Side-chain substitutions in a nanobody against an ArsR family regulator

The target is a bacterial ArsR family transcriptional regulator: MYYLSVMKREEQNMAEERRFEILKALAHPTRVEILEILRRGEECVCRIVPAVAGSQPNTSKHLAILKNAGILSTRQEGTMTFYWVVDTRVYEILDLADQMVKRMERERAA

The starting nanobody, numbered sequentially along its chain: QVQLVESGGGLVQVGGSLRLSCVVSGSTFSDYNVGWYRQAPGKRREMVADILSDGSKVYAGSVKGRFTISRDNAKKTSYLQMNNVKPEDTGVYYCRLTGRSPYWGQGTQVTVSS

The predicted pose of the binder on its target:
């Protein structure tokens, strides 16, 4: 009884920490831009890097942050490195945030 | 070698329905997400729907409530049921096992006419 209760609390704490890691990984304009590029499907780094606005000098660092958060995964295919979104529900988060901003903009303009 | 074959496309009237199929061979299936994408002439490819390996479904806002994605792991097949189709649904539809292969197949053409 007590042992099972303690294990369930520890699982909840780990889940809450992972939720924060996901949200922190999303909280950067370059990383959001990378995710929007990948909305078209998986892409090689050779297509991601030049597509990021201004060829941001830390695009590889941002890819690694998203991968370490579990949002992206990667595969080597010959000399090419491909990235993809592991769980496309991340886009529902981004879309809801956009909807919140659009409502705020309409209210200010009214 | 992984092969994905899309089928079921064709001409459909506005408001009509169409069911697309994606048959996979040369790979395991159940552990991968299956994504459906479409590309209209002169536009970028876009995600339409995704069915995760755990069965969870994700839809683009433009098709939510009209399209239904499903999978049959025993047949290594995914289906995209397109209901109440609109002219903007016109395009070539592709399926993909996420992370398994970087290459796109021929797809299946859907043309919505009034």

All structures here are computed, and every effect on binding is inferred from those models rather than measured.

The first step puts leucine in place of Tyr103, a residue in the nanobody's CDR3 loop that only grazes the target's Glu77. The result is a large predicted loss, with no reliable binding pose. So faint a contact hardly explains this; the aromatic ring may instead support the loop's shape.

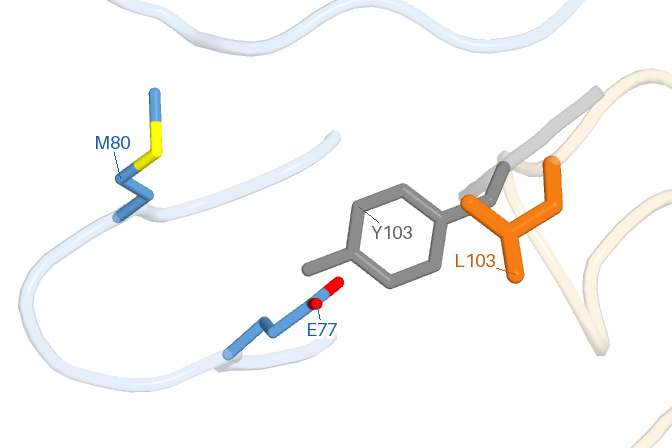
Leucine in place of Tyr103 near Glu77 and Met80, with the old side chain gray, the new one orange and target residues blue. Throughout, dashed lines are the polar contacts of just the one model drawn; only those that persist from model to model count as bonds in the text.

Next, leucine is tried in place of Ser56 in CDR2, at the edge of contact with the target's Arg89. This design ranks far lower than the start, and its placement is uncertain. A larger, nonpolar side chain may sit poorly beside the charged arginine.

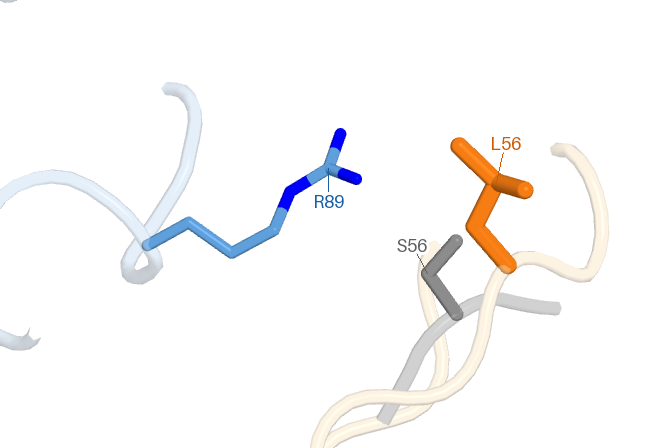
Leucine in place of Ser56, beside the target's Arg89.

Glutamate then goes in place of Ser101, a CDR3 residue that brushes the target's Glu42 and Arg75. The substitution is predicted to strengthen binding greatly, and the variant becomes the incumbent, the design on which further steps build. Glu101 forms a salt bridge with Arg75 and packs against both it and the target's Trp84, so added reach and complementary charge are the likely reasons. Other contacts shift too: the nanobody's Arg100 gains a backbone hydrogen bond with Trp84, while its Arg45 loses a salt bridge to the target's Glu43.

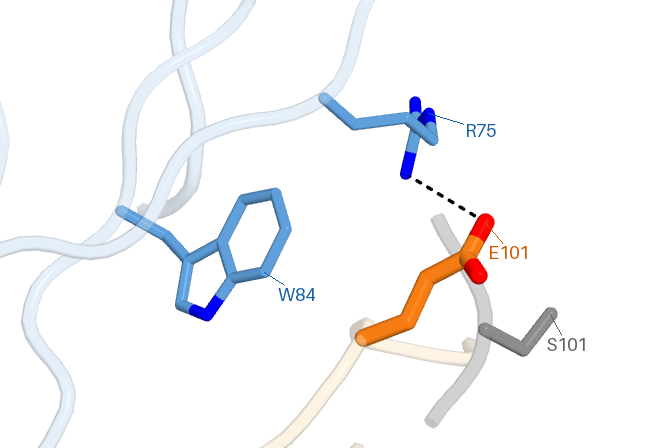
Glutamate in place of Ser101 near the target's Arg75 and Trp84, with the old binder overlaid on the new pose.

The following step pairs serine in place of Arg96 with glutamine in place of Thr98, both in CDR3. Arg96 packs on the target's Gly41 and forms a salt bridge with Glu42, while Thr98 lightly touches Trp84 and Val85. Together they bring a large predicted loss and no dependable pose. Serine has neither arginine's reach nor its charge, but the glutamine may also contribute.

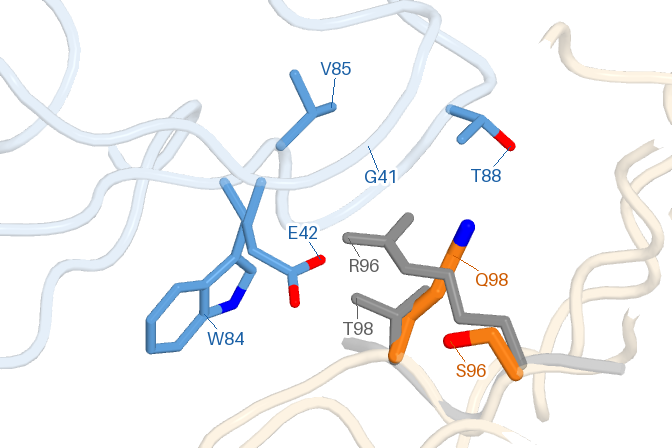
Serine at 96 and glutamine at 98, overlaid on the earlier pose near the target's Gly41, Glu42, Trp84 and Val85.

Glutamine is tested in place of Val58, which packs from CDR2 against the target's helical Arg89 and Glu92. It is predicted to be very harmful, leaving the complex poorly defined. Valine probably fits against the hydrocarbon stems of these charged residues better than a flexible amide can.

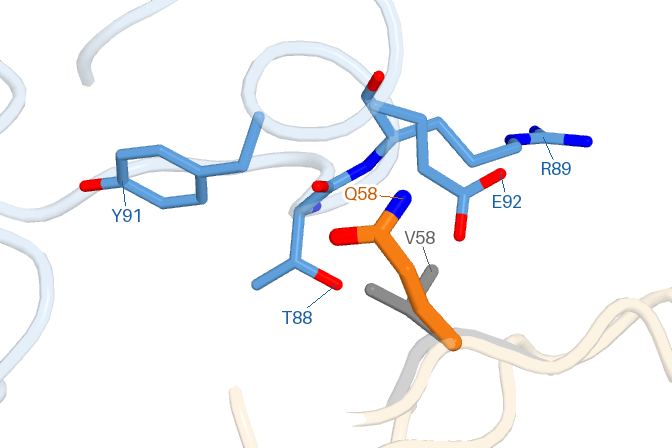
Glutamine in place of Val58, overlaid on the earlier pose beside the target's Thr88, Arg89, Tyr91 and Glu92.

Two arginines come next, in place of Leu52 and Glu101. The CDR2 leucine packs on the target's Arg89, and the glutamate pairs with Arg75. The variant ranks far below the incumbent and has no trustworthy pose. Each substitution brings positive charge toward a target arginine, so repulsion is plausible at either site.

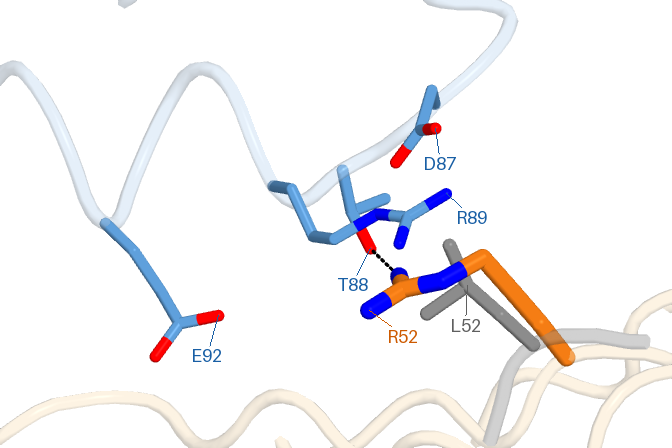
Arginine in place of Leu52, near the target's Asp87, Thr88, Arg89 and Glu92.

Another step puts serine in place of Asp50 and threonine in place of Asp54. These CDR2 aspartates respectively hydrogen-bond to the target's Thr88 and form a salt bridge with Arg89. Binding is predicted to weaken sharply, and the docking becomes uncertain. Small hydroxyl groups seem unable to stand in for the carboxylates, though the two effects cannot be separated.

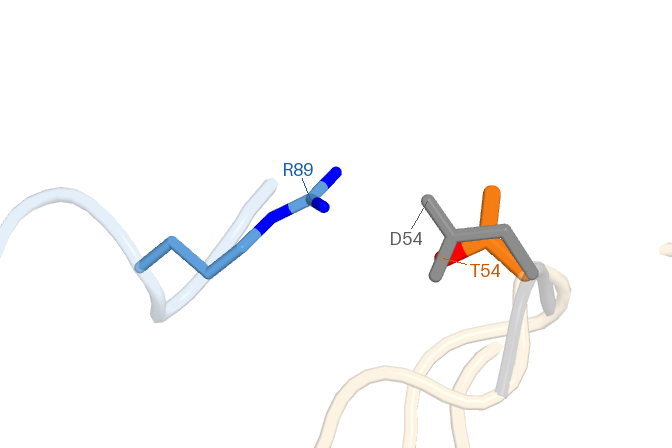
Threonine in place of Asp54, overlaid on the earlier pose beside the target's Arg89.

Asparagine is introduced in place of Gly99, a CDR3 residue just touching the target's Val86. This gives a predicted gain and a new incumbent. Asn99 makes no persistent target contact, so the benefit is probably indirect, perhaps through loop conformation. The nanobody's Tyr37 now packs on the target's Gly41, Arg96 hydrogen-bonds to that glycine's backbone, and Met47 makes a backbone-to-backbone hydrogen bond with the target's Arg39. The salt bridges of Arg96 and Glu101 disappear, a reminder that a design can rank higher while giving up attractive contacts.

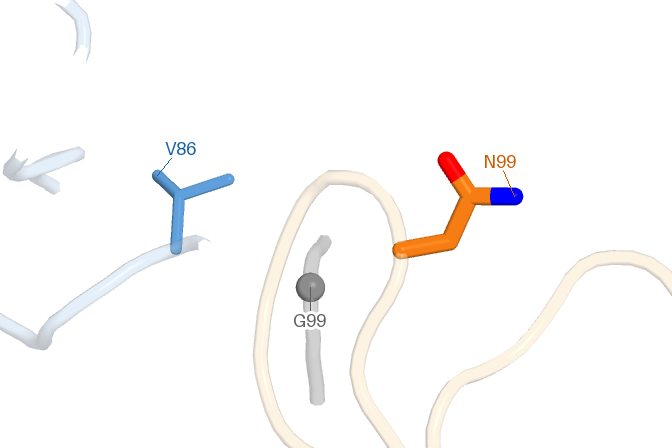
Asparagine in place of Gly99, near the target's Val86.

Methionine is now tried in place of Asp50, which both hydrogen-bonds to and packs on the target's Thr88. The predicted loss is large, with no convincing pose. Methionine offers packing but is a poor hydrogen-bond acceptor, which suggests that the polar interaction matters.

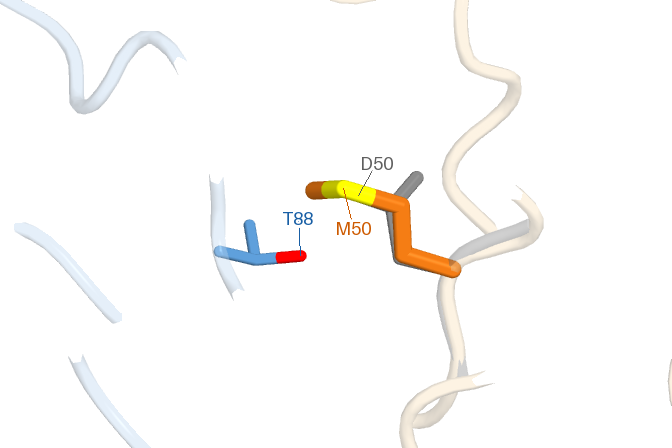
Methionine in place of Asp50, overlaid on the earlier pose beside the target's Thr88.

Arginine in place of Asp54 alters the salt-bridge partner of the target's Arg89. This design ranks far lower and cannot be placed with confidence. The charge reversal probably turns attraction into repulsion.

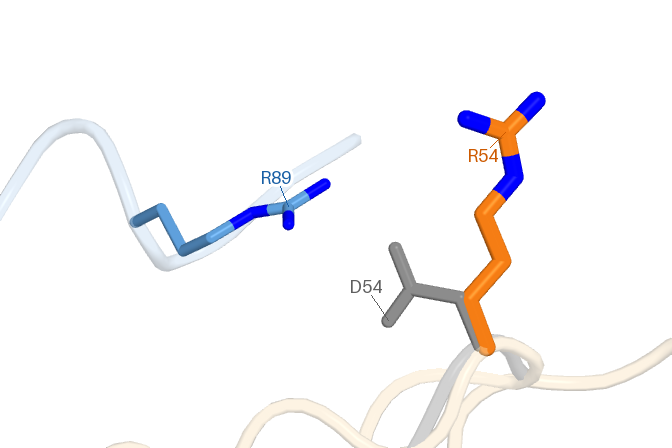
Arginine in place of Asp54, overlaid on the earlier pose beside the target's Arg89.

Tyrosine goes in place of Val58, which in this incumbent rests on the target's Thr88, Arg89 and Glu92. It is predicted to weaken binding severely, and no clear pose emerges. Glutamine and tyrosine are both longer and more polar than valine, so the site appears to prefer a compact hydrophobic group.

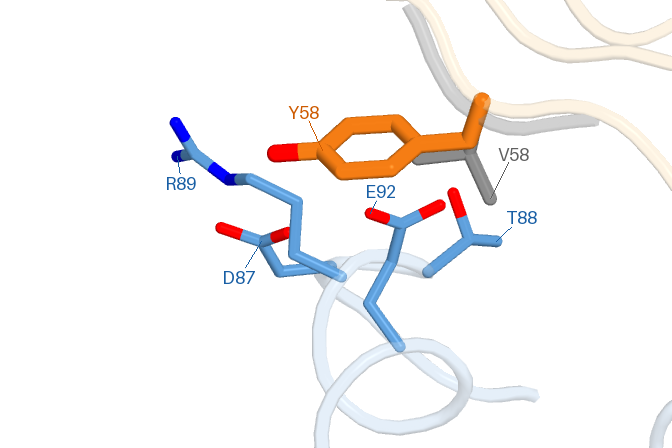
Tyrosine in place of Val58, overlaid on the earlier pose near the target's Thr88, Arg89 and Glu92.

The next step combines asparagine in place of Tyr59 with aspartate in place of Arg96. The CDR2 tyrosine skims the target's Glu92, and the arginine hydrogen-bonds to the backbone of Gly41. A large predicted loss follows, with an unresolved pose. Aspartate cannot donate that bond and may be repelled by the target's Glu42, although losing the tyrosine could matter too.

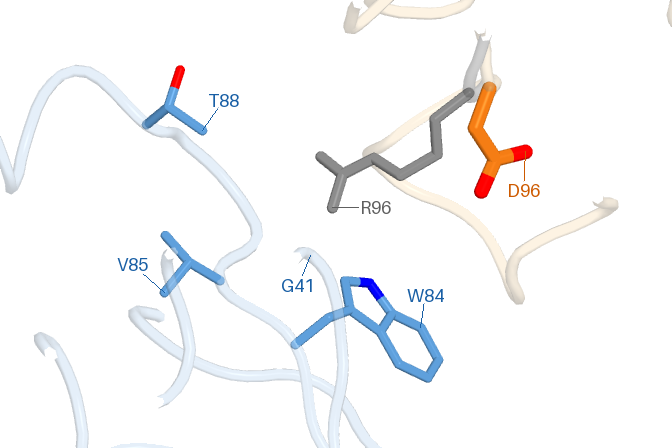
Aspartate in place of Arg96, overlaid on the earlier pose near the target's Gly41, Trp84, Val85 and Thr88.

Tyrosine is tested in place of Asp54, still paired with the target's Arg89. The substitution is predicted to be very harmful, and the model settles on no reliable arrangement. Aromatic rings can stack on arginine, but every replacement tried here removes the negative charge, the likeliest common cause.

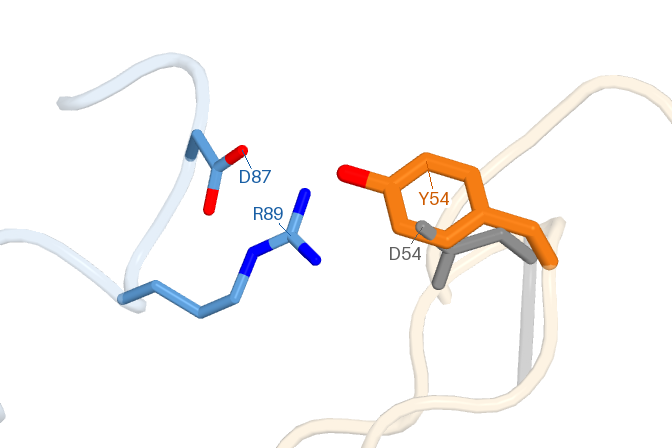
Tyrosine in place of Asp54, overlaid on the earlier pose near the target's Asp87 and Arg89.

Asparagine is then put in place of Arg100, a CDR3 residue in marginal contact with the target's Ser73 and Trp84. The variant ranks lower. Asn100 keeps the same faint contacts, but the target's Gly41 loses its hydrogen bond from Arg96 and its packing against the nanobody's Trp104. The effect therefore seems to travel through the loop.

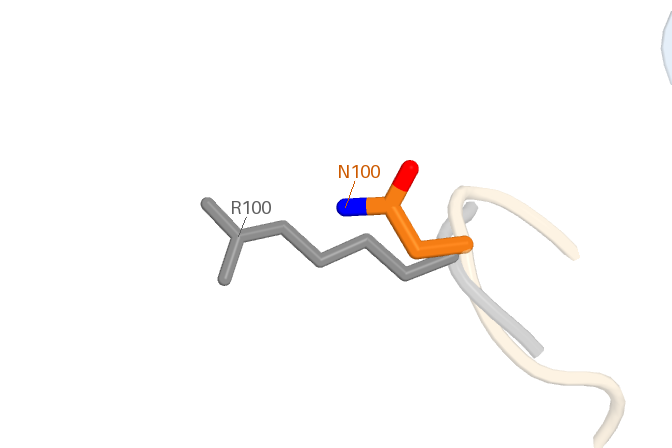
Asparagine in place of Arg100, with no target residue near enough to be drawn.

Arginine is tried in place of Ser56, which by now hydrogen-bonds to the target's Arg89. The outcome is a large predicted loss without a credible pose. Like leucine earlier, arginine may be too bulky here, and it adds a like charge as well.

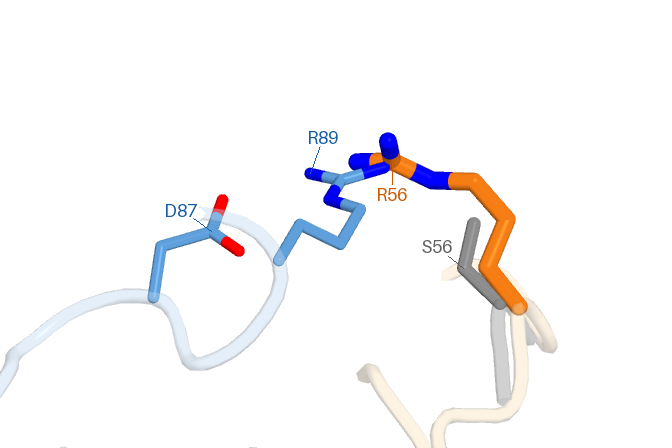
Arginine in place of Ser56, overlaid on the earlier pose near the target's Asp87 and Arg89.

Serine in place of Leu52 is paired with proline in place of Tyr59. The leucine lies against the target's Arg89, while the tyrosine only grazes Glu92. The pair ranks far lower, and its docking is doubtful. Serine gives up hydrophobic surface and proline may distort the backbone; either could be responsible.

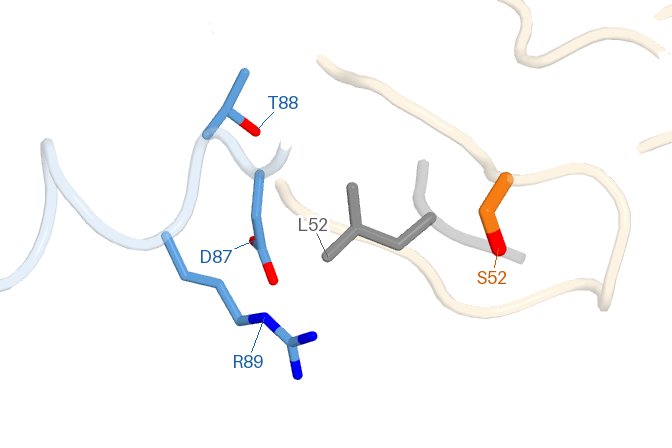
Serine in place of Leu52, near the target's Asp87, Thr88 and Arg89.

Aspartate goes in place of Pro102, which packs from CDR3 on the target's Trp84. Binding is predicted to weaken greatly, with no well-defined complex. A carboxylate is probably a poor match for the tryptophan ring and the nearby acidic Glu42.

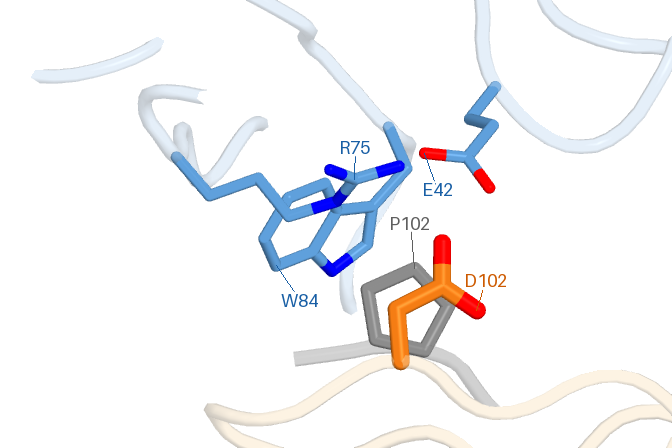
Aspartate in place of Pro102, overlaid on the earlier pose near the target's Glu42, Arg75 and Trp84.

A further step puts serine in place of Asp31 and leucine in place of Pro102. The CDR1 aspartate has no lasting target contact, and the proline rests on Trp84. The pair is predicted to be helpful and is kept. Ser31 also stays out of steady contact, whereas Leu102 packs on both Trp84 and Glu42. Arg96 gains a hydrogen bond to the backbone of the target's Val85, and Thr98 gains one to Trp84. Broader nonpolar packing by leucine is a plausible explanation, but neither substitution is tested alone.

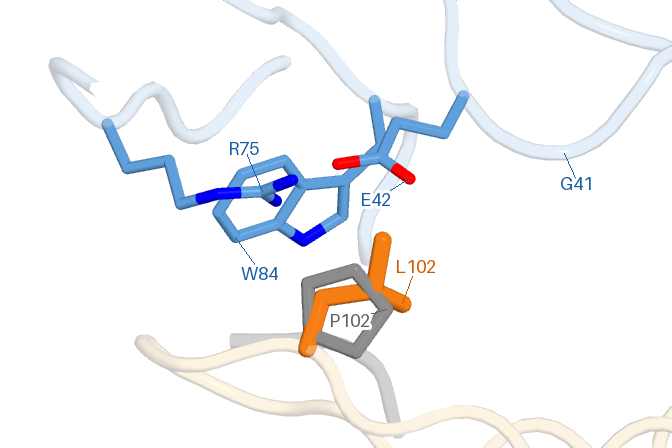
Leucine in place of Pro102, near the target's Gly41, Glu42, Arg75 and Trp84.

This last incumbent is the best design overall. It carries Ser31, Asn99, Glu101 and Leu102, ranks far higher than the start and has a confidently predicted interface.

Its sequence is: QVQLVESGGGLVQVGGSLRLSCVVSGSTFSSYNVGWYRQAPGKRREMVADILSDGSKVYAGSVKGRFTISRDNAKKTSYLQMNNVKPEDTGVYYCRLTNRELYWGQGTQVTVSS

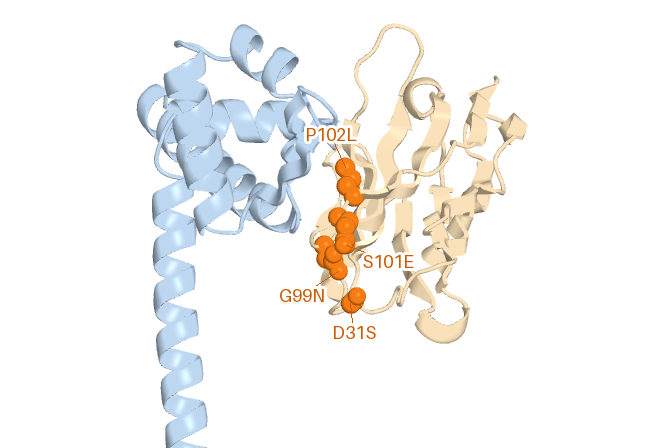
The final complex, with the target pale blue, the nanobody pale orange and the changed side chains as orange spheres.

The predictions favor a binder that holds the target's Thr88, Arg89 and Glu92 with closely fitted side chains: a hydrogen-bond acceptor at Asp50, a negative charge at Asp54, a small polar group at Ser56, and aliphatic packing from Val58 and probably Leu52. They disfavor added bulk or positive charge around Arg89.

The target's Arg39 to Glu42 and Trp84 to Val86 form the other main surface, met by the nanobody's Asn33, Tyr37, Arg45, Met47, Trp104 and CDR3. Here the models favor a long donor such as Arg96 for the target's backbone, Thr98 against Trp84, and a nonpolar rather than acidic residue at 102. They also favor glutamate at 101, although its salt bridge does not persist. Asn99, Arg100 and Tyr103 appear to matter despite little direct contact, so a faint contact should not be read as freedom to substitute.